Researcher: The target is holo-[acyl-carrier-protein] synthase from a Nitrospirota bacterium: MILGVGVDIVSNQRIEEAVQTFDAFLERIYTKDEIAYCYKRAKPYPSLAARFAAKEAMIKAIPSCEAIPMTEIEVVVEDNGQPSIQPGKTLKEELDKAGATAVHLSISHEKSYSVAYIVIEKTG

The starting nanobody, numbered sequentially, is: QVQLQESGGGLVQAGGSLRLSCAASGRTFSRLTMGWFRKAPGKEREFVAAITGFGGFTYYADSVKGRFAFSRDNAKNTVYLQMNSLKPEDTAVYYCVAEDSSFGPARSESDYDYWGQGTQVTVSS

The predicted pose of the binder on its target:
Amino acid sequence: MILGVGVDIVSNQRIEEAVQTFDAFLERIYTKDEIAYCYKRAKPYPSLAARFAAKEAMIKAIPSCEAIPMTEIEVVVEDNGQPSIQPGKTLKEELDKAGATAVHLSISHEKSYSVAYIVIEKTG
Amino acid sequence: QVQLQESGGGLVQAGGSLRLSCAASGRTFSRLTMGWFRKAPGKEREFVAAITGFGGFTYYADSVKGRFAFSRDNAKNTVYLQMNSLKPEDTAVYYCVAEDSSFGPARSESDYDYWGQGTQVTVSS
């Protein structure tokens, strides 16, 4: 059973502008591991934008998570290259309260935009 | 749909302080970037300040940086612009504005989808 879905699209350029404009933008939005992963690339902004989109999509899928810090919604990349959500403590509690049994993440991006899609399900 | 209502304008002496408020109606307030523009007589509207939805990052026009402080209260769907050390050059109609993007950094009039009716601030010398 689908508990929620969320999608978000983020401009790579506007993420770059935000990083350049706001002190501590990276640290307040992303975990240290997310930052390290993104900055291994020559241009980190598509990867940063995709992760921002994933965090937004997660909140859209379960609106009760709106108050949760963005760092709680961590995107990790598995050994096979697939992205997934690794929830922080507070997000895990909200997911458990909702009865969620799986969180699915898909990410796509091109030169200008990044998109993330979240599906949350409950199984019997 | 977002509707914005400014309050707190008035007359104040140079060097004084004033706090503007803007109440927003509508869902998704906490995900909006909120801002202020101002229109002085004989000048074009100009960006004053904004605060992002996620992260609560503030950014300011150079002319007000260090004197104005922007904050938001998501529980009350309201933003506040604390204006200190006011100068006669700050005299203007101040417009509360909003855009659907949660992370800014929008500074152009065309970036902001929602506009209030404005509140007059007059700074006497």
């Amino acid at each position: 059973m689908i508990l929620g879905v969320g999608v978000d699209i983020v401009s790579n350029q506007r993420i770059e502008e935000a990083v350049q404009t706001f002190d501590a933008f990276l640290e307040r939005i992303y975990t240290k591991d997310e930052i390290a992963y993104c900055y291994k690339r020559a241009k980190p902004y598509p990867s940063l934008a995709a992760r921002f989109a994933a965090k937004e999509a997660m909140i859209k899928a379960i609106p009760s998570c709106e108050a949760i810090p963005m760092t709680e919604i961590e995107v990790v990349v598995e050994d096979n290259g697939q992205p997934s959500i690794q929830p922080g403590k507070t997000l895990k509690e909200e997911l458990d309260k909702a009865g969620a049994t799986a969180v699915h993440l898909s990410i796509s991006h091109e030169k200008s935009y990044s998109v993330a899609y979240i599906v949350i399900e409950k199984t019997g | 749909q977002v509707q914005l209502q400014e309050s707190g304008g008035g007359l104040v002496q140079a060097g004084g302080s004033l706090r503007l408020s803007c109440a927003a109606s509508g869902r998704t307030f906490s995900r909006l970037t909120m801002g202020w523009f101002r229109k002085a007589p004989g000048k074009e509207r100009e960006f004053v300040a904004a605060i992002t939805g996620f992260g609560g990052f503030t950014y300011y026009a150079d002319s007000v940086k260090g004197r104005f402080a922007f904050s938001r209260d998501n529980a009350k769907n309201t933003v506040y612009l604390q204006m200190n050390s006011l100068k006669p050059e700050d005299t203007a109609v101040y417009y509360c504005v909003a855009e659907d993007s949660s992370f800014g950094p929008a500074r152009s009039e065309s970036d902001y989808d929602y506009w209030g009716q404005g509140t007059q601030v007059t700074v006497s010398s």

Modeller: All structures and binding outcomes here are computed, not measured.

Researcher: The first mutant has glutamate in place of Ser101, leucine in place of Phe103 and serine in place of Pro105, all in CDR3. Ser101 grazes target Arg14, Phe103 packs against Val10, Arg14, Ile15 and Phe52, and Pro105 against Glu17, Ala18 and Phe22. Gain or loss for binding?

Modeller: A predicted loss. No reliable pose emerges. Two packing residues change together, so neither can be singled out.

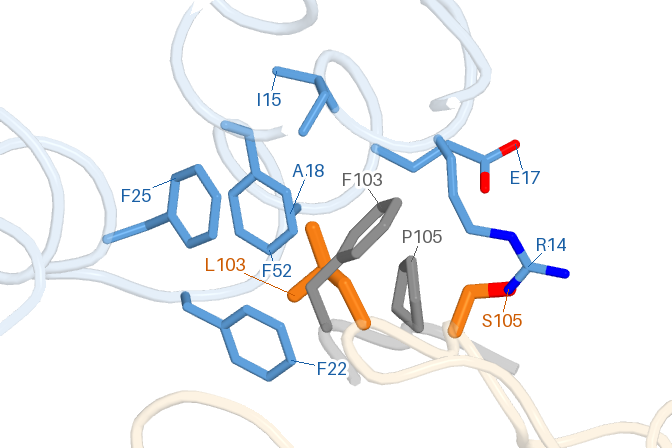
Leucine at 103 and serine at 105 near target Arg14 and Phe22, with old side chains gray, new ones orange and target residues blue. Throughout, dashed lines are the polar contacts of just the one model drawn; the text follows the consensus of the predictions, so the two can differ.

Researcher: How is binding affected by lysine in place of Ser102, valine in place of Phe103 and valine in place of Ala106? Ser102 hydrogen-bonds to target Glu56, Phe103 packs as before, and Ala106 brushes Arg14.

Modeller: Positively, in the prediction, so this becomes the working design. Val103 sits against target Arg14, Ile15, Phe25 and Phe52, while Lys102 and Val106 only skim Arg14. That arginine's salt bridge passes from binder Glu99 to Asp111. Valine may suit this largely hydrophobic patch, but no swap is isolated.

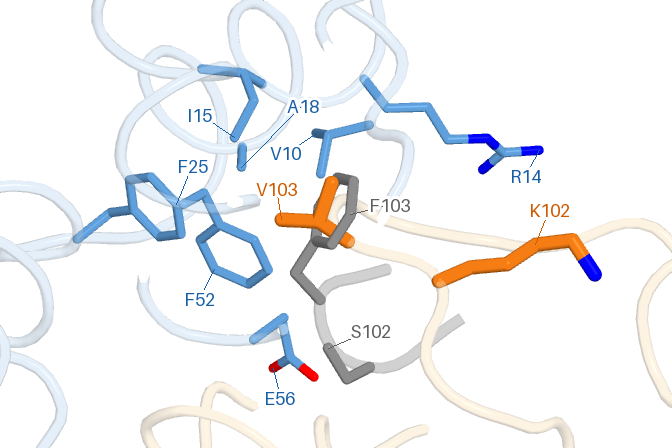
Valine at 103 and lysine at 102 near target Arg14, Phe52 and Glu56.

Researcher: Gly104 lightly touches target Arg14, Ala18 and Phe22. Should I worry that asparagine in its place might wreck binding?

Modeller: Yes, binding is predicted to worsen sharply. Asn104 rests against Arg14, which doesn't explain the drop. Perhaps the loop needs glycine's flexibility.

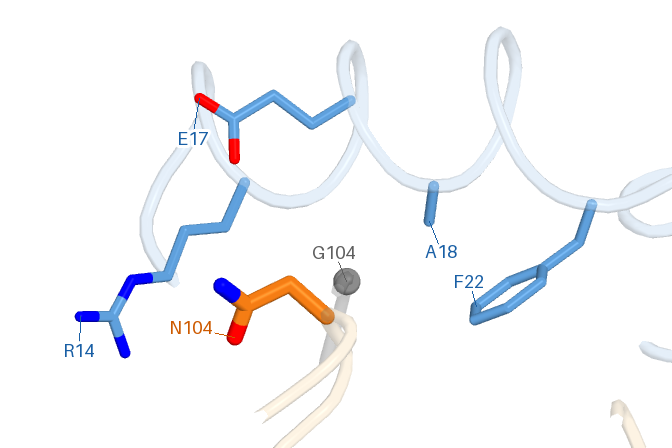
Asparagine at 104 near target Arg14, Ala18 and Phe22.

Researcher: Would phenylalanine in place of that same Gly104 be a gain or a loss?

Modeller: A computed loss. The ring lies against target Glu17, Ala18 and Thr21, but binder Pro105 loses Glu17 and Thr21. The new side chain seems to displace its neighbour.

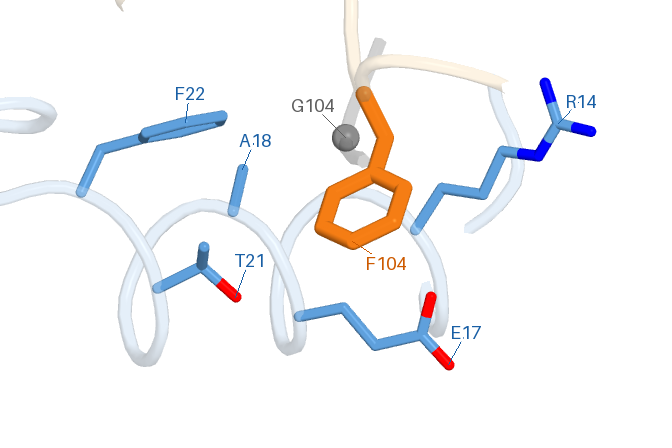
Phenylalanine at 104 near target Glu17, Ala18 and Thr21.

Researcher: Lys102 skims target Arg14, and Asp111 forms a salt bridge with it. How does binding respond to leucine in place of Lys102 and serine in place of Asp111?

Modeller: Negatively, as modelled. Leu102 meets target Val10, Arg14 and Phe52, with a backbone hydrogen bond to Ser11. Ser111 makes no lasting contact, and binder Glu99 reclaims Arg14. The pose shifts, and CDR2 gains target Ile59 but loses contacts with Phe22, Ala24 and Phe52, which may outweigh the additions.

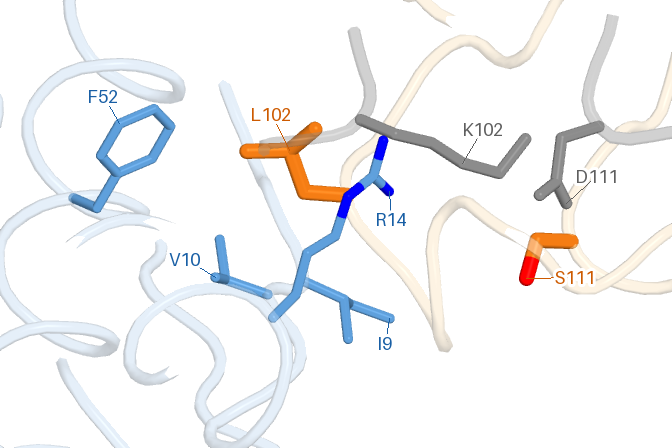
Leucine at 102 and serine at 111 with target Val10, Arg14 and Phe52.

Researcher: Might serine in place of Thr33, serine in place of Lys102 and proline in place of Ser108 ruin binding? Of the old residues, only Lys102 has even a light steady contact, with target Arg14.

Modeller: Yes, a large drop is predicted, with no dependable pose. The contacts don't explain it. Proline restricts the backbone and might distort CDR3.

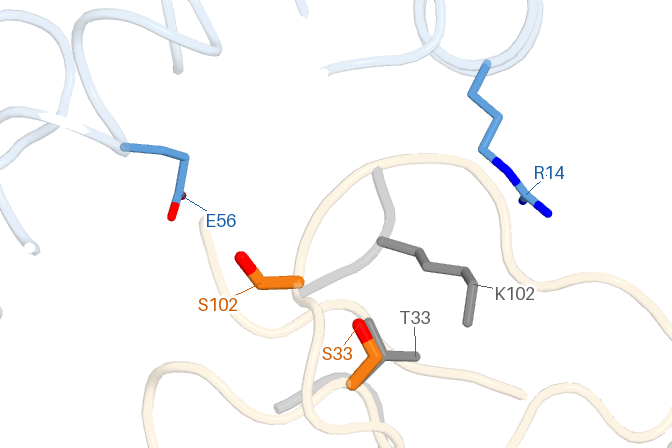
Serines at 33 and 102, overlaid on the earlier pose, with target Arg14 and Glu56.

Researcher: In CDR2, Gly55's backbone hydrogen-bonds to target Arg28. Is tyrosine in its place a gain or a loss?

Modeller: Neither one, by prediction, so glycine stays. Tyr55 reaches target Ile29 and Phe52, but the hydrogen bond goes and binder Phe57 loses Ala24. These changes may cancel.

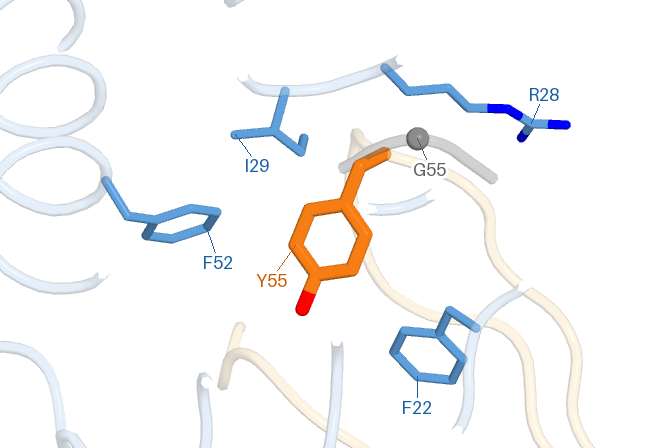
Tyrosine at 55 near target Arg28, Ile29 and Phe52.

Researcher: Pro105 lies against target Glu17, Thr21 and Phe22. What does tyrosine in its place do to binding?

Modeller: It is predicted to weaken it. Tyr105 keeps Thr21 and Phe22 but loses Glu17. Proline's compact, rigid ring probably fits this helix surface better.

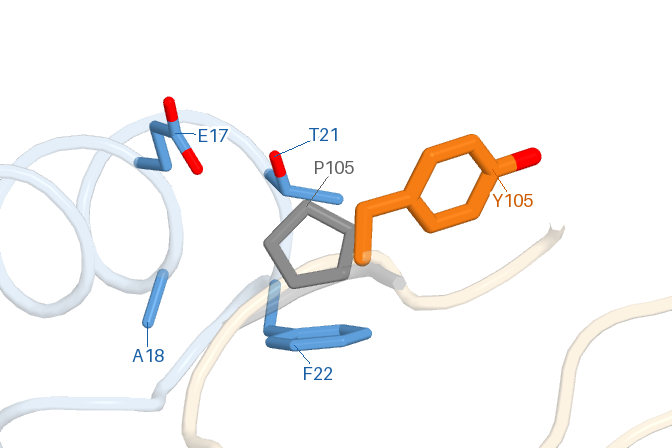
Tyrosine at 105 near target Glu17, Thr21 and Phe22.

Researcher: Should I be worried about asparagine in place of Gly104 together with aspartate in place of Val106? Both old residues brush target Arg14.

Modeller: Yes, predicted binding falls steeply, and no convincing pose appears. Asparagine alone already causes a large drop, so the aspartate's part is unclear.

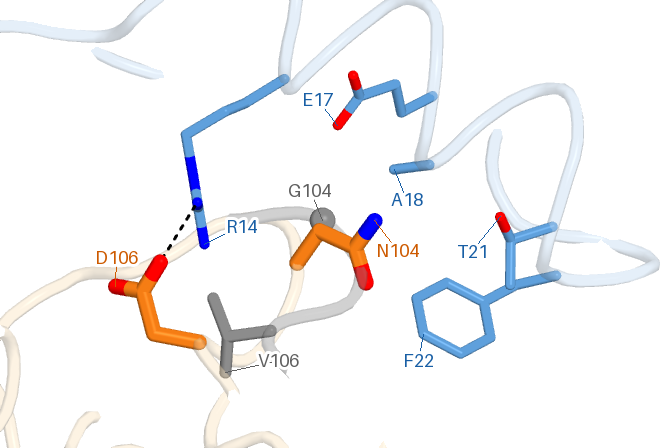
Asparagine at 104 and aspartate at 106 with target Arg14 and Glu17.

Researcher: Next come glutamate in place of Gly56, methionine in place of Gly104 and lysine in place of Val106. Gly56 grazes target Arg28, and the others Arg14. Gain or loss?

Modeller: An expected loss. Glu56 of the binder finds no stable partner. Met104 makes a backbone hydrogen bond to target Arg14 and covers Ala18, Thr21 and Phe22, while Lys106 forms a salt bridge with Glu17. Yet binder Pro105 again loses Glu17 and Thr21, suggesting crowding from position 104.

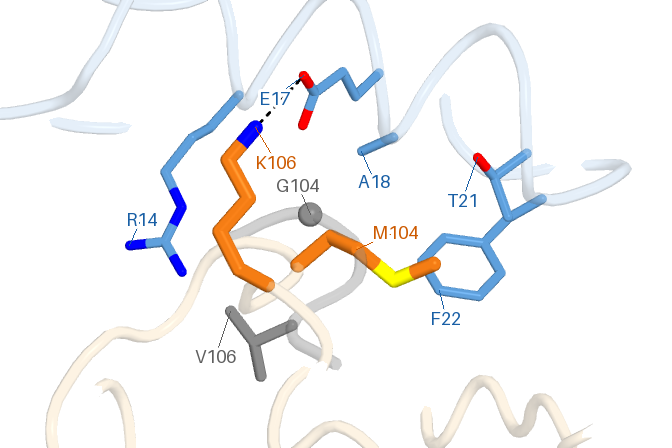
Methionine at 104 and lysine at 106 near target Arg14, Glu17 and Thr21.

Researcher: Phe57 contacts target Phe22, Ala24, Phe25 and Arg28, Val103 occupies the Ile15 patch, and Pro105 lies beside Thr21. How is binding affected by tyrosine in place of Phe57, lysine in place of Val103 and aspartate in place of Pro105?

Modeller: Very negatively, in the model, with no trustworthy pose. Putting charges at two packing positions is a plausible cause, though the swaps can't be separated.

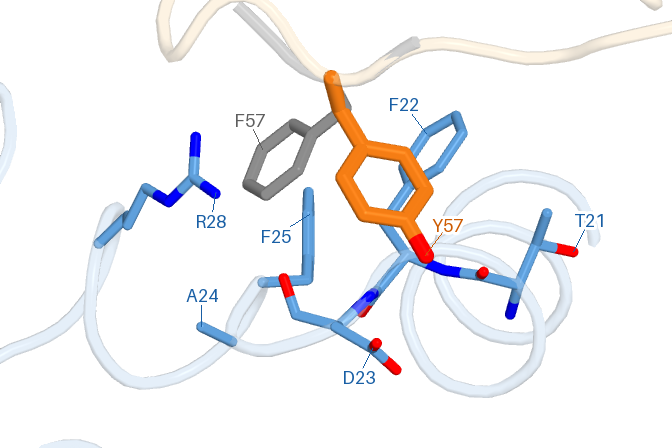
Tyrosine at 57, overlaid on the earlier pose, near target Phe22, Phe25 and Arg28.

Researcher: Could glutamate in place of Val103, alone, wreck binding? The valine touches target Arg14, Ile15, Phe25 and Phe52.

Modeller: Yes, binding is predicted to be far worse, without a credible pose. Even with Arg14 nearby, burying a charge among those hydrophobic side chains is probably too costly.

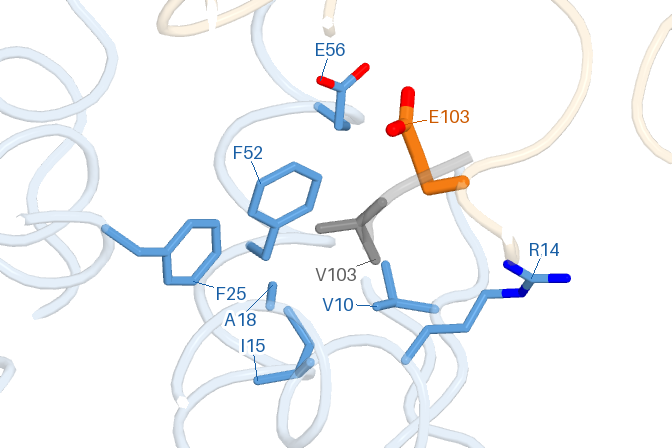
Glutamate at 103, overlaid on the earlier pose, near target Arg14, Ile15, Phe25 and Phe52.

Researcher: Would histidine in place of Gly56, valine in place of Gly104 and phenylalanine in place of Asp111 be a gain or a loss? The glycines touch the target lightly, and Asp111 pairs with its Arg14.

Modeller: A large predicted loss, with no reliable pose. Replacing Gly104 and removing the salt-bridging aspartate could both contribute.

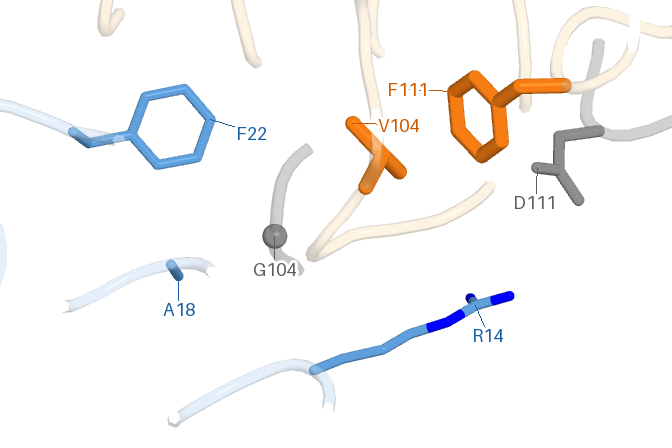
Valine at 104 and phenylalanine at 111 with target Arg14, Ala18 and Phe22.

Researcher: Gly56 grazes target Arg28, and CDR3's Arg107 grazes Thr21. How does binding fare with aspartate in place of Gly56 and tyrosine in place of Arg107?

Modeller: Better, by prediction, and both swaps enter the working design. The same contacts stay faint, so they don't explain it. Aspartate may benefit from Arg28's positive charge, but either swap could be responsible.

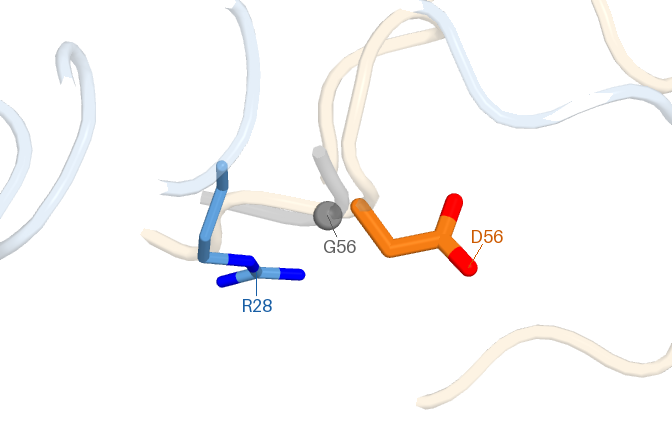
Aspartate at 56 near target Arg28.

Researcher: CDR2's Phe54 nestles against target Phe22, Phe25 and Phe52. Should I fear for binding with tyrosine in its place?

Modeller: No, it is predicted to enhance it, and the working design takes it on. Tyr54 keeps all three aromatic partners. The contacts don't reveal what the hydroxyl adds.

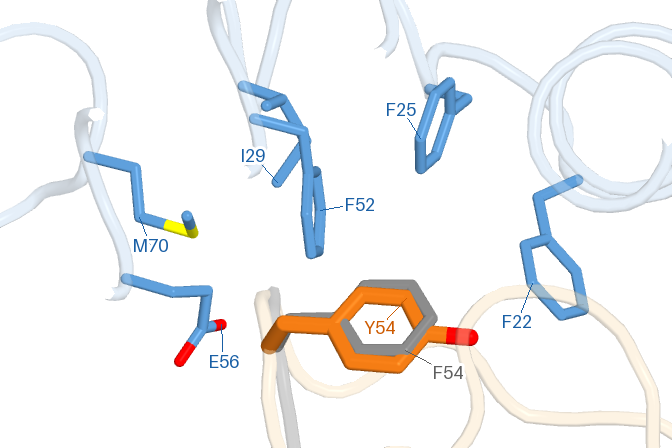
Tyrosine at 54 near target Phe22, Phe25 and Phe52.

Researcher: Gly55 still hydrogen-bonds to target Arg28, and Tyr107 brushes Thr21. Are aspartate in place of Gly55 and proline in place of Tyr107 a gain or a loss?

Modeller: A large computed loss, with no dependable pose. Aspartate may sit badly near target Ile29 and Phe52, or proline may bend CDR3.

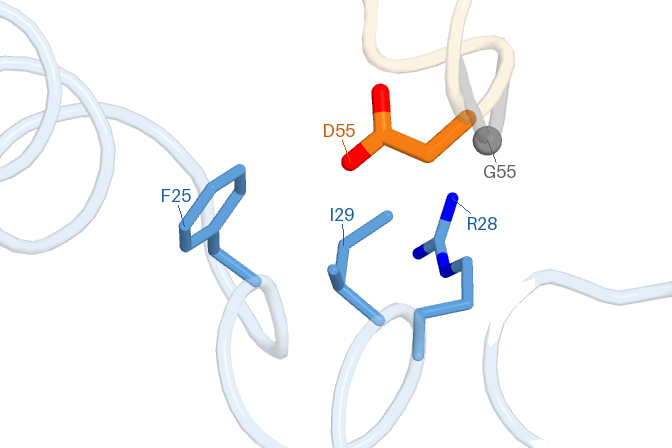
Aspartate at 55, overlaid on the earlier pose, near target Phe25, Arg28 and Ile29.

Researcher: Which design comes out best?

Modeller: The one with Tyr54, Asp56, Lys102, Val103, Val106 and Tyr107. It has a confidently modelled interface and is predicted to bind far better than the start: QVQLQESGGGLVQAGGSLRLSCAASGRTFSRLTMGWFRKAPGKEREFVAAITGYGDFTYYADSVKGRFAFSRDNAKNTVYLQMNSLKPEDTAVYYCVAEDSKVGPVYSESDYDYWGQGTQVTVSS

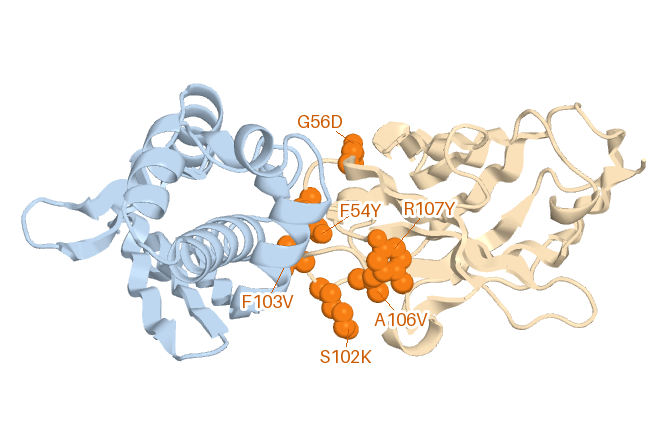
The final complex, with the target pale blue, the binder pale orange and changed side chains as orange spheres.

Researcher: What does this target want from a binder?

Modeller: The predictions favor aromatic rings at binder positions 54, 57 and 59 around target Phe22, with tyrosine preferred at 54. They favor a hydrophobic residue such as valine at 103, against target Ile15, Phe25 and Phe52, followed by glycine at 104 and proline at 105. Polar links complete the interface: binder Arg31 forms a salt bridge with target Glu56, and the backbones of Gly55 and Pro105 hydrogen-bond to target Arg28 and Arg14.

They argue against charge at 103, replacing Gly104 and a bulky ring at 105. New prolines at 107 or 108 and removal of Asp111 look risky, though each appears only alongside other swaps. Extra contacts tend not to pay when they displace existing packing.